The target was a DUF86 domain-containing protein from Pseudomonadota.

Target sequence: MNDETVQDWDQFVLRYTKLQDAIGSRLFPAVLTILQEPYEDKPMIDKLNRLEKLGYLKSVDQWNQLRIVRNHFAHDYPSDDALKAAYLNDAVRAVPTLEGLLEKIRPLVD

Starting nanobody, numbered sequentially along the chain: DVQLQASGGGSVQAGGSLRLSCVASQNDFPLIAKGWYRQVPGSQRERVALIMLFFVDYAGSVEGRFTISRDNAKNSIYLQMNNLKPEDSAVYYCRAYDNKKYWGQGTQVTVSS

This is the structural model for those sequences.
């Protein structure tokens, strides 16, 4: 593993983390506001359950799996290169799931 | 801490199948990447399979014959080993991947020709 490959992984991790955090903290509440759902003061789990019921989120479990992938980089960055590569591949393979979620929401906000 | 216990080893003839199990003692099982390793006496341990949430990887020598899977309700991962060969004989270990290099108890697999 060379320095250029390490820099590409760090850039990917940063973009993945920022995107997912923005979806959870900004986009999900905004969708409910646009739909005039009274969830502004509700816990995140209640917001997620409502988005699932409305069809904008395939399942709360799918979102939780995406969060687990993100958390591997935020809390406990692996020291083992083989494990780091596995976590990165997990995140790369999760990208289509994130894109599918965004495509369901896009007509509402555009 | 996650504690892992591997089981399901045994003796089988070439071409046979075995299913290994690895049970975690903690409720945080889905958060930790898991793997199967094997070791023949006098050799270093080699990775056989790795399971993540969206990614699975196999050693080339077992690809197509072995399948790793997960059951989160039972805090378990499994290794289904089909079309076993004598060269698959080894002690098999499961491992949870985090900042602690924690090894599970090994289980012996013996494949006779």
């Amino acid at each position: 593993m060379n320095d250029e490959t390490v820099q590409d992984w760090d850039q990917f991790v940063l973009r993945y983390t920022k995107l997912q955090d923005a979806i959870g903290s900004r986009l999900f509440p905004a969708v409910l506001t646009i739909l005039q759902e009274p969830y502004e003061d509700k816990p995140m789990i209640d917001k997620l359950n409502r988005l699932e019921k409305l069809g904008y989120l395939k399942s709360v479990d799918q979102w939780n799996q995406l969060r687990i992938v993100r958390n591997h980089f935020a809390h406990d960055y692996p020291s083992d290169d083989a494990l780091k590569a596995a976590y990165l591949n997990d995140a790369v393979r999760a990208v289509p799931t994130l894109e599918g979620l965004l495509e369901k929401i896009r007509p509402l906000v555009d | 801490d996650v504690q892992l216990q591997a089981s399901g080893g045994g003796s089988v003839q070439a071409g046979g199948s075995l299913r290994l199990s690895c049970v975690a003692s903690q409720n945080d099982f889905p958060l930790i990447a898991k793997g199967w390793y094997r070791q023949v006496p006098g050799s270093q341990r080699e990775r056989v399979a790795l399971i993540m949430l969206f990614f699975v990887d196999y050693a080339g020598s077992v690809e197509g014959r072995f399948t790793i899977s997960r059951d989160n309700a039972k805090n378990s991962i499994y290794l289904q080993m089909n079309n076993l060969k004598p060269e698959d004989s080894a002690v098999y270990y499961c491992r949870a991947y985090d900042n602690k290099k924690y090894w599970g108890q090994g289980t012996q697999v013996t494949v006779s020709s």

All structures and binding outcomes here were computed, and none was measured in an assay.

## Mutant 1

Following A33V in CDR1 and F55R in CDR2, the nanobody was predicted to bind worse than the starting design, which remained the running best. Binder A33 had touched target Y87, while F55 had lain against target A86, N89, D90 and R93. The mutant could not be placed reliably, and neither mutation could be blamed alone.

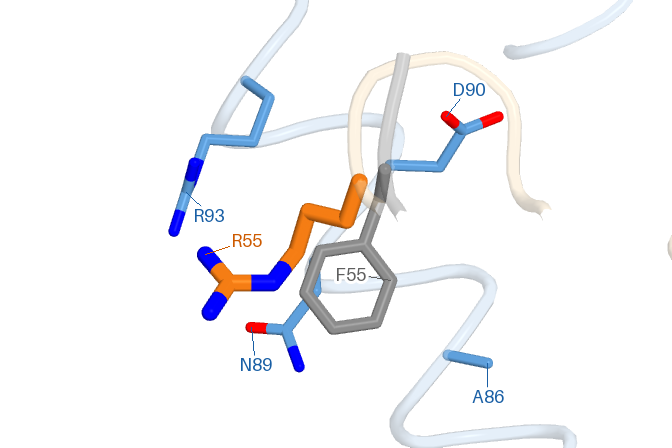
F55R overlaid on the earlier pose, with the old side chain gray, the new one orange, and target A86, N89, D90 and R93 blue. In every panel, a dashed line is a polar contact in that particular model; the text goes by what most predictions agree on, which may be fewer bonds.

## Mutant 2

The F55Y mutant was predicted to gain a great deal of affinity and became the running best. Tyrosine kept the packing against target A86, N89, D90 and R93 and the backbone hydrogen bond to D90, and added a hydrogen bond to N89. Its hydroxyl probably supplied a polar contact without sacrificing the ring's fit.

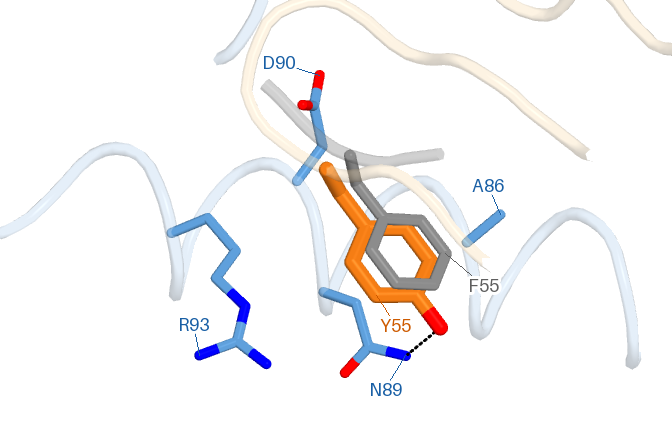
F55Y beside target A86, N89, D90 and R93.

## Mutant 3

Together, A33S, M52L and L53I appeared beneficial to predicted binding and were carried forward. In CDR2, L52 retained target A86, Y87 and D90 as neighbors, and I53 retained target Q65, I68 and V69. Binder position 33 traded a faint contact with target L83 for faint ones with I68 and H72.

Elsewhere, framework R47 gained a salt bridge to target D80 and contact with L83, and binder D57 reached target A86, although binder F54 lost some packing. The new side chains may have seated the nanobody better, but their contributions were not separated.

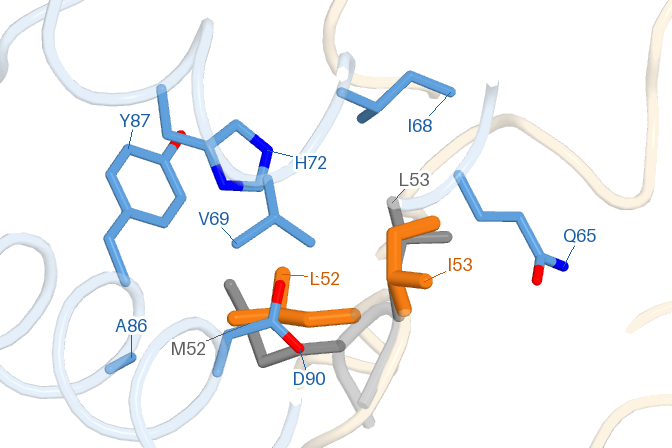
L53I and M52L among target Q65, I68, V69, H72, A86, Y87 and D90.

## Mutant 4

Following Y55R, the target was expected to be bound far worse than by the running best, so Y55 stayed. No dependable pose emerged. Arginine probably could not replace the ring's packing, and its positive charge may have been unwelcome beside target R93, a reading also consistent with mutant 1.

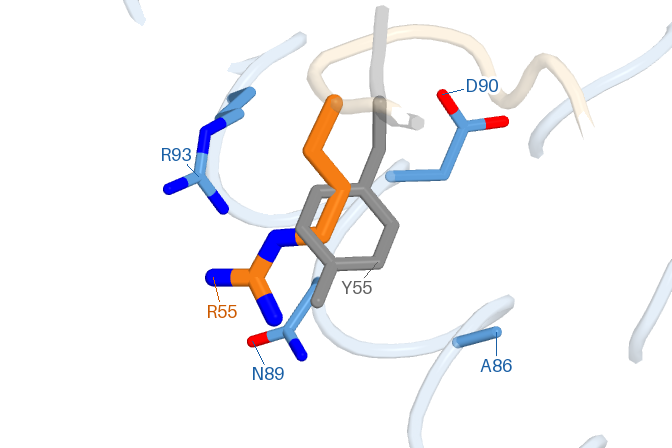
Y55R overlaid on the earlier pose, near target A86, N89, D90 and R93.

## Mutant 5

The mutant with P30K and K34M, both in CDR1, gained predicted affinity and became the running best. Binder P30 had only grazed target Q65, whereas K30 formed a salt bridge with target D61. Binder position 34 made no lasting contact either way. The new charge pair was a plausible cause, though losing the proline or changing residue 34 could also have mattered.

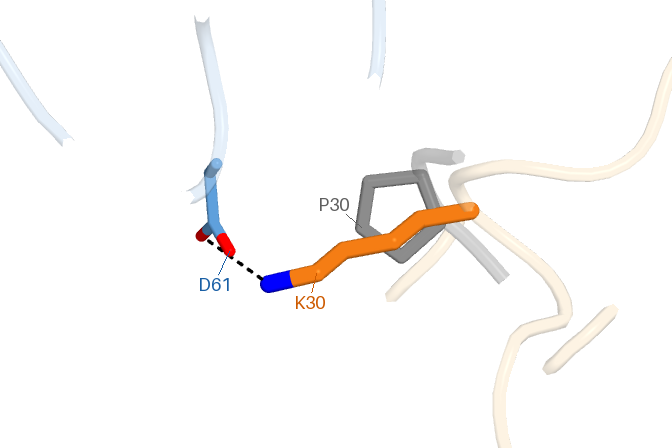
P30K with target D61.

## Mutant 6

The combination of I32P in CDR1 with Y97I and N99S in CDR3 appeared inconsequential for computed binding and was not kept. Binder I97 rested against target L83 and Y87, which tyrosine had only brushed, while binder positions 32 and 99 remained without steady contacts. Binder L31 lost target Q65 and I68, and binder D57 lost target A86, perhaps offsetting the gain.

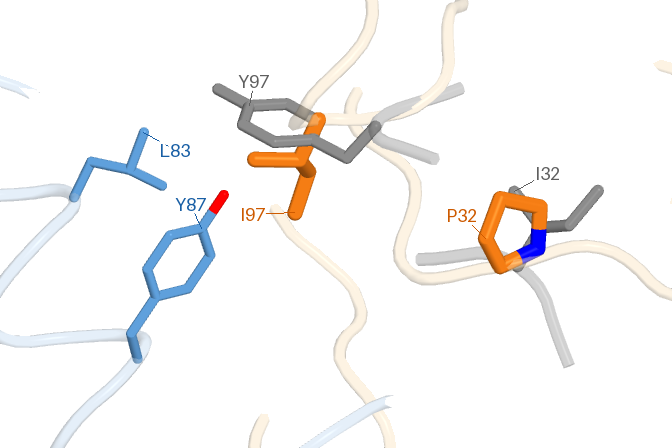
Y97I and I32P, shown with target L83 and Y87.

## Mutant 7

With Y97I alone, the target was predicted to be bound about as well as by the running best, which was retained. Isoleucine made fuller contact with target Y87, but binder R47 lost its salt bridge to target D80 and its contact with L83. Closer packing in CDR3 again brought no net benefit.

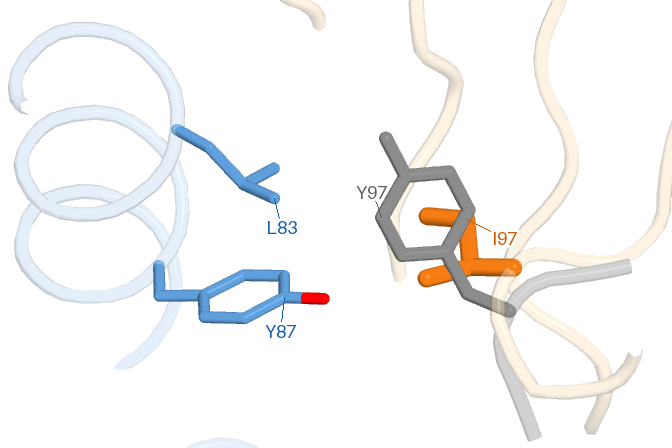
Y97I beside target L83 and Y87.

## Mutant 8

The mutant carrying I32P and K101D roughly kept the predicted affinity of the running best and was set aside. The pose shifted: binder P32 skimmed target I68, H72 and Y87, and binder R95 formed a salt bridge with target D80. D101, in CDR3, had no stable partner. Binder L31 lost packing and S33 lost a hydrogen bond to target H72, so gains and losses may have balanced.

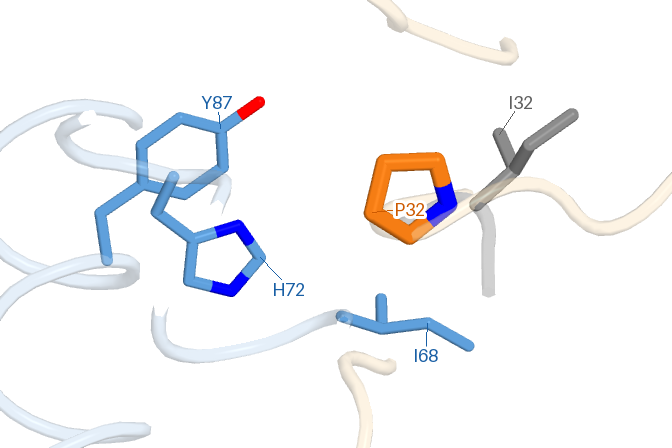
I32P near target I68, H72 and Y87, with the old binder overlaid on the new pose.

## Mutant 9

L31I with Y97F appeared to matter little for modelled binding, and neither was adopted. Binder L31 had spanned target N64, Q65 and I68, but isoleucine, which branches nearer the backbone, reached only Q65. Binder F97 hardly met target Y87, and binder R47 lost target D80 and L83. The lost contacts seemed dispensable here.

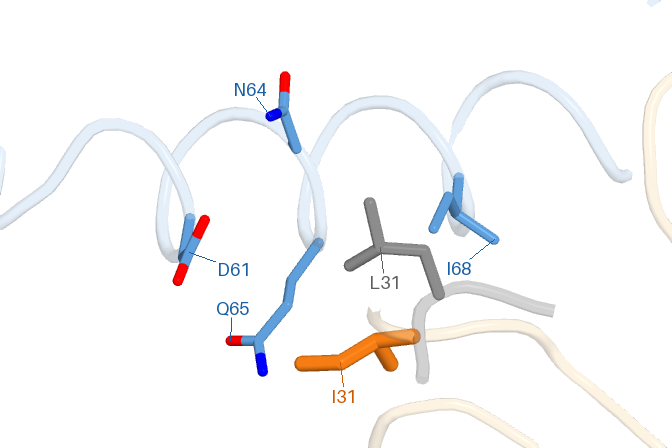
L31I with target D61, N64, Q65 and I68.

## Mutant 10

After F54I in CDR2, computed binding was far worse than for the running best, and F54 stayed. Phenylalanine had nestled among the target's helical residues L66, V69, R93, A94 and T97, with a backbone hydrogen bond to D90. The mutant had no trustworthy placement. Hydrophobicity alone was apparently insufficient, and the site probably needed the larger, flat ring.

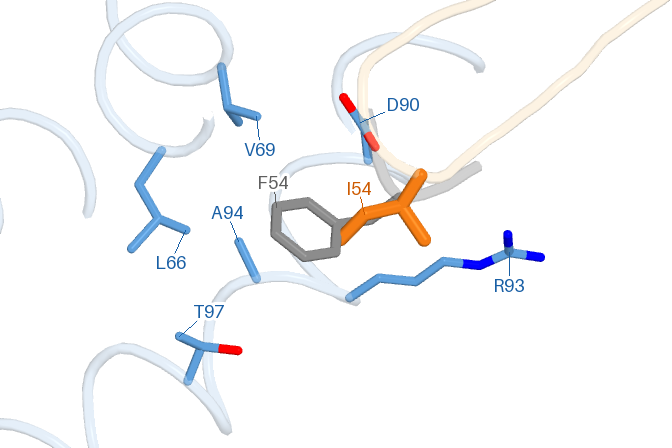
F54I among target L66, V69, D90, R93, A94 and T97.

## Mutant 11

The D98L mutant was expected to keep about the affinity of the running best and was not carried forward. In CDR3, D98 had lightly touched target I68. Leucine found no consistent contact, and binder L31 lost its own with I68. The added hydrophobic surface apparently had nothing to cover.

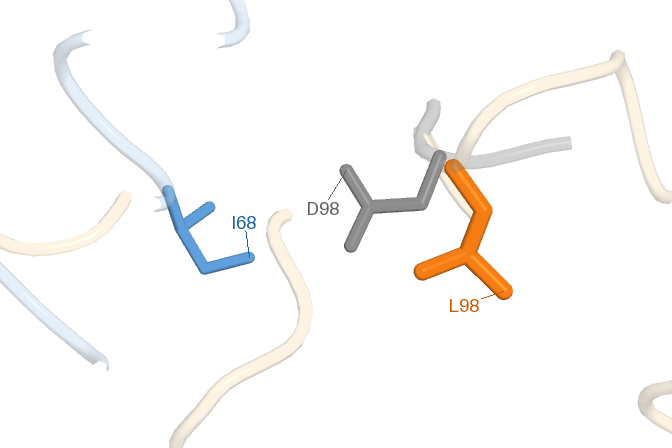
D98L with target I68.

## Mutant 12

S33G, I53L and Y97N together appeared detrimental to predicted binding and were dropped. Glycine removed the serine's hydrogen bond to target H72. Binder L53 kept isoleucine's partners, and N97 only skimmed target Y87. Binder K30 and F54 gained contacts, while R47, L52 and D57 lost some. The missing hydroxyl or a looser CDR1 might have been responsible, but neither was tested alone.

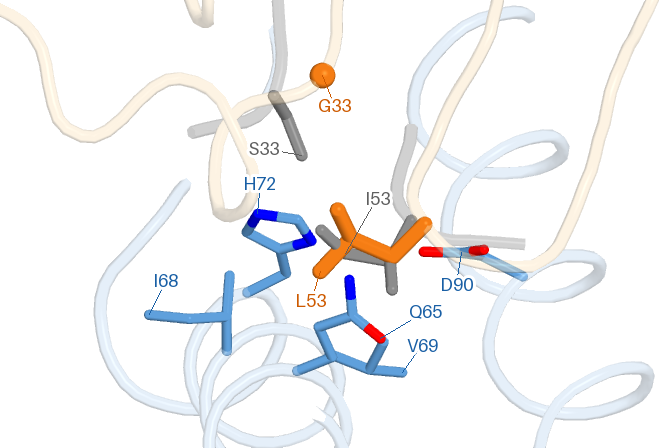
I53L and S33G near target Q65, I68, V69, H72 and D90.

## Mutant 13

Following S33W, I53N and Y97F, the target was predicted to be bound far worse than by the running best, which stood. Binder W33 gave up target H72 for packing against L83 and Y87 and a hydrogen bond to Y87, while binder F97 remained marginal. Binder N53 kept target V69 and the backbone bond to D90 but lost Q65 and I68, as did binder L31. A polar amide probably suited that largely hydrophobic patch poorly, though tryptophan's bulk may also have interfered.

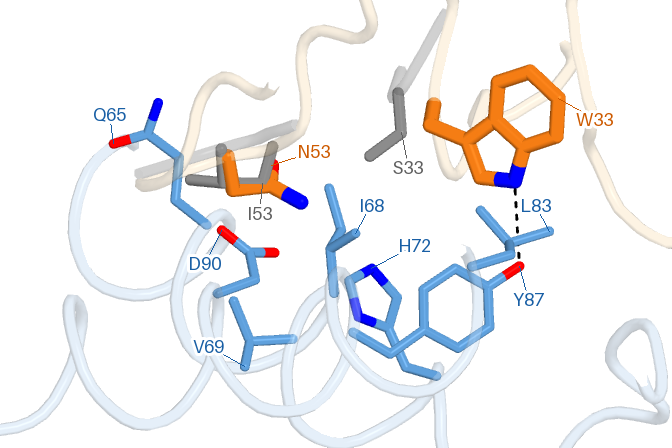
I53N and S33W with target Q65, I68, V69, H72, L83, Y87 and D90.

## Mutant 14

The mutant combining K30N, L31F and L52G lost a great deal of predicted affinity and was discarded. No reliable pose showed why. Asparagine removed the charge that had paired with target D61, phenylalanine added bulk where leucine had met target I68, and glycine deleted a side chain that had touched target H72, A86, Y87 and D90. Any of these could have contributed.

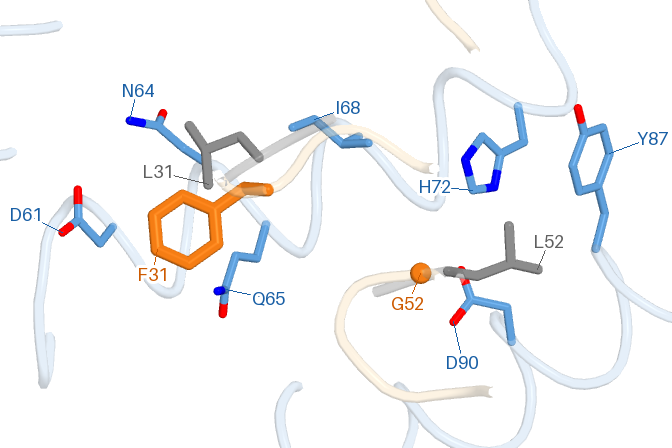
L31F and L52G overlaid on the earlier pose, near target N64, Q65, I68, H72, Y87 and D90.

## Mutant 15

L31F with F54S appeared highly detrimental to computed binding, so the running best was unchanged. The complex could not be modelled with confidence. Small, polar serine probably left the space by target L66, V69 and A94 unfilled, in keeping with F54I. However, L31F was never tried alone and may have added to the loss.

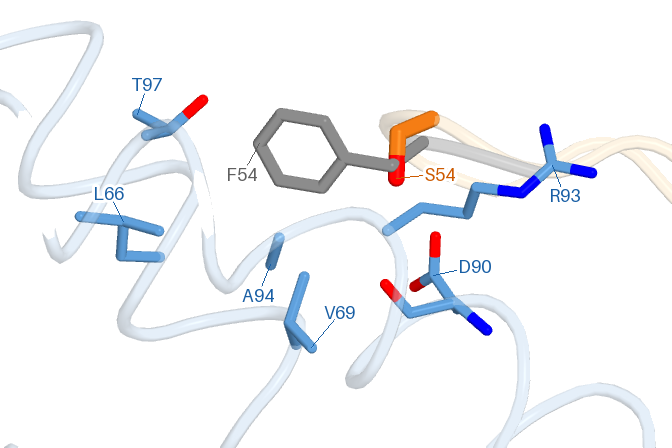
F54S overlaid on the earlier pose, among target L66, V69, D90, R93, A94 and T97.

## Mutant 16

Following K30Y, the target was expected to be bound about as well as by the running best, and K30 stayed. Tyrosine replaced the salt bridge to target D61 with a hydrogen bond and lay against D61 and Q65, while binder L52 lost target H72. A neutral donor with extra packing could apparently stand in for the charge.

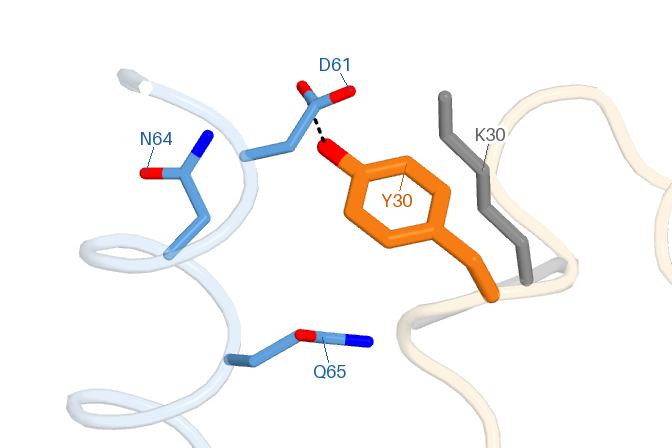
K30Y beside target D61, N64 and Q65.

## What the target wanted

The overall best was mutant 5, carrying P30K, A33S, K34M, M52L, L53I and F55Y. It was predicted to bind far better than the start, with moderate confidence in its modelled interface.

Final sequence: DVQLQASGGGSVQAGGSLRLSCVASQNDFKLISMGWYRQVPGSQRERVALILIFYVDYAGSVEGRFTISRDNAKNSIYLQMNNLKPEDSAVYYCRAYDNKKYWGQGTQVTVSS

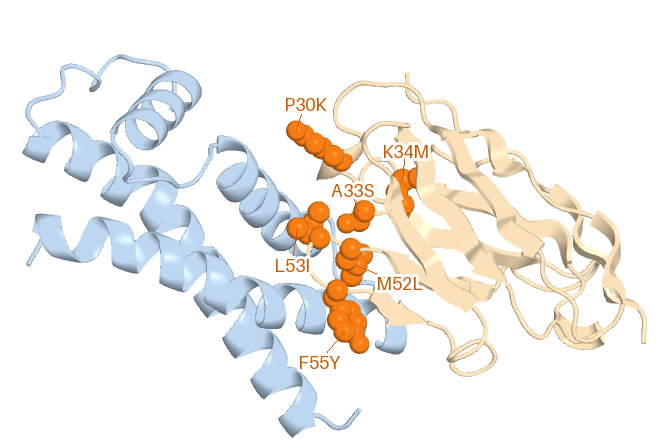
The final complex, with the target pale blue, the binder pale orange, and side chains changed from the start as orange spheres.

The predictions favored an interface carried by binder positions 52 to 55, with backbone hydrogen bonds from 53, 54 and 55 to target D90. The clearest preferences were phenylalanine at 54, against target L66, V69 and A94, and tyrosine at 55, hydrogen bonded to target N89. Evidence from combined mutations also favored aliphatic side chains at binder 52 and 53 and a small hydrogen-bonding serine at 33, facing target H72. At binder 30, lysine or tyrosine served as a partner for target D61.

The predictions argued against arginine at binder 55 and smaller, nonaromatic residues at 54. Less certainly, they disfavored glycine at 52, asparagine at 53, phenylalanine at 31, and glycine or tryptophan at 33. None of the CDR3 mutations tried offered a predicted advantage.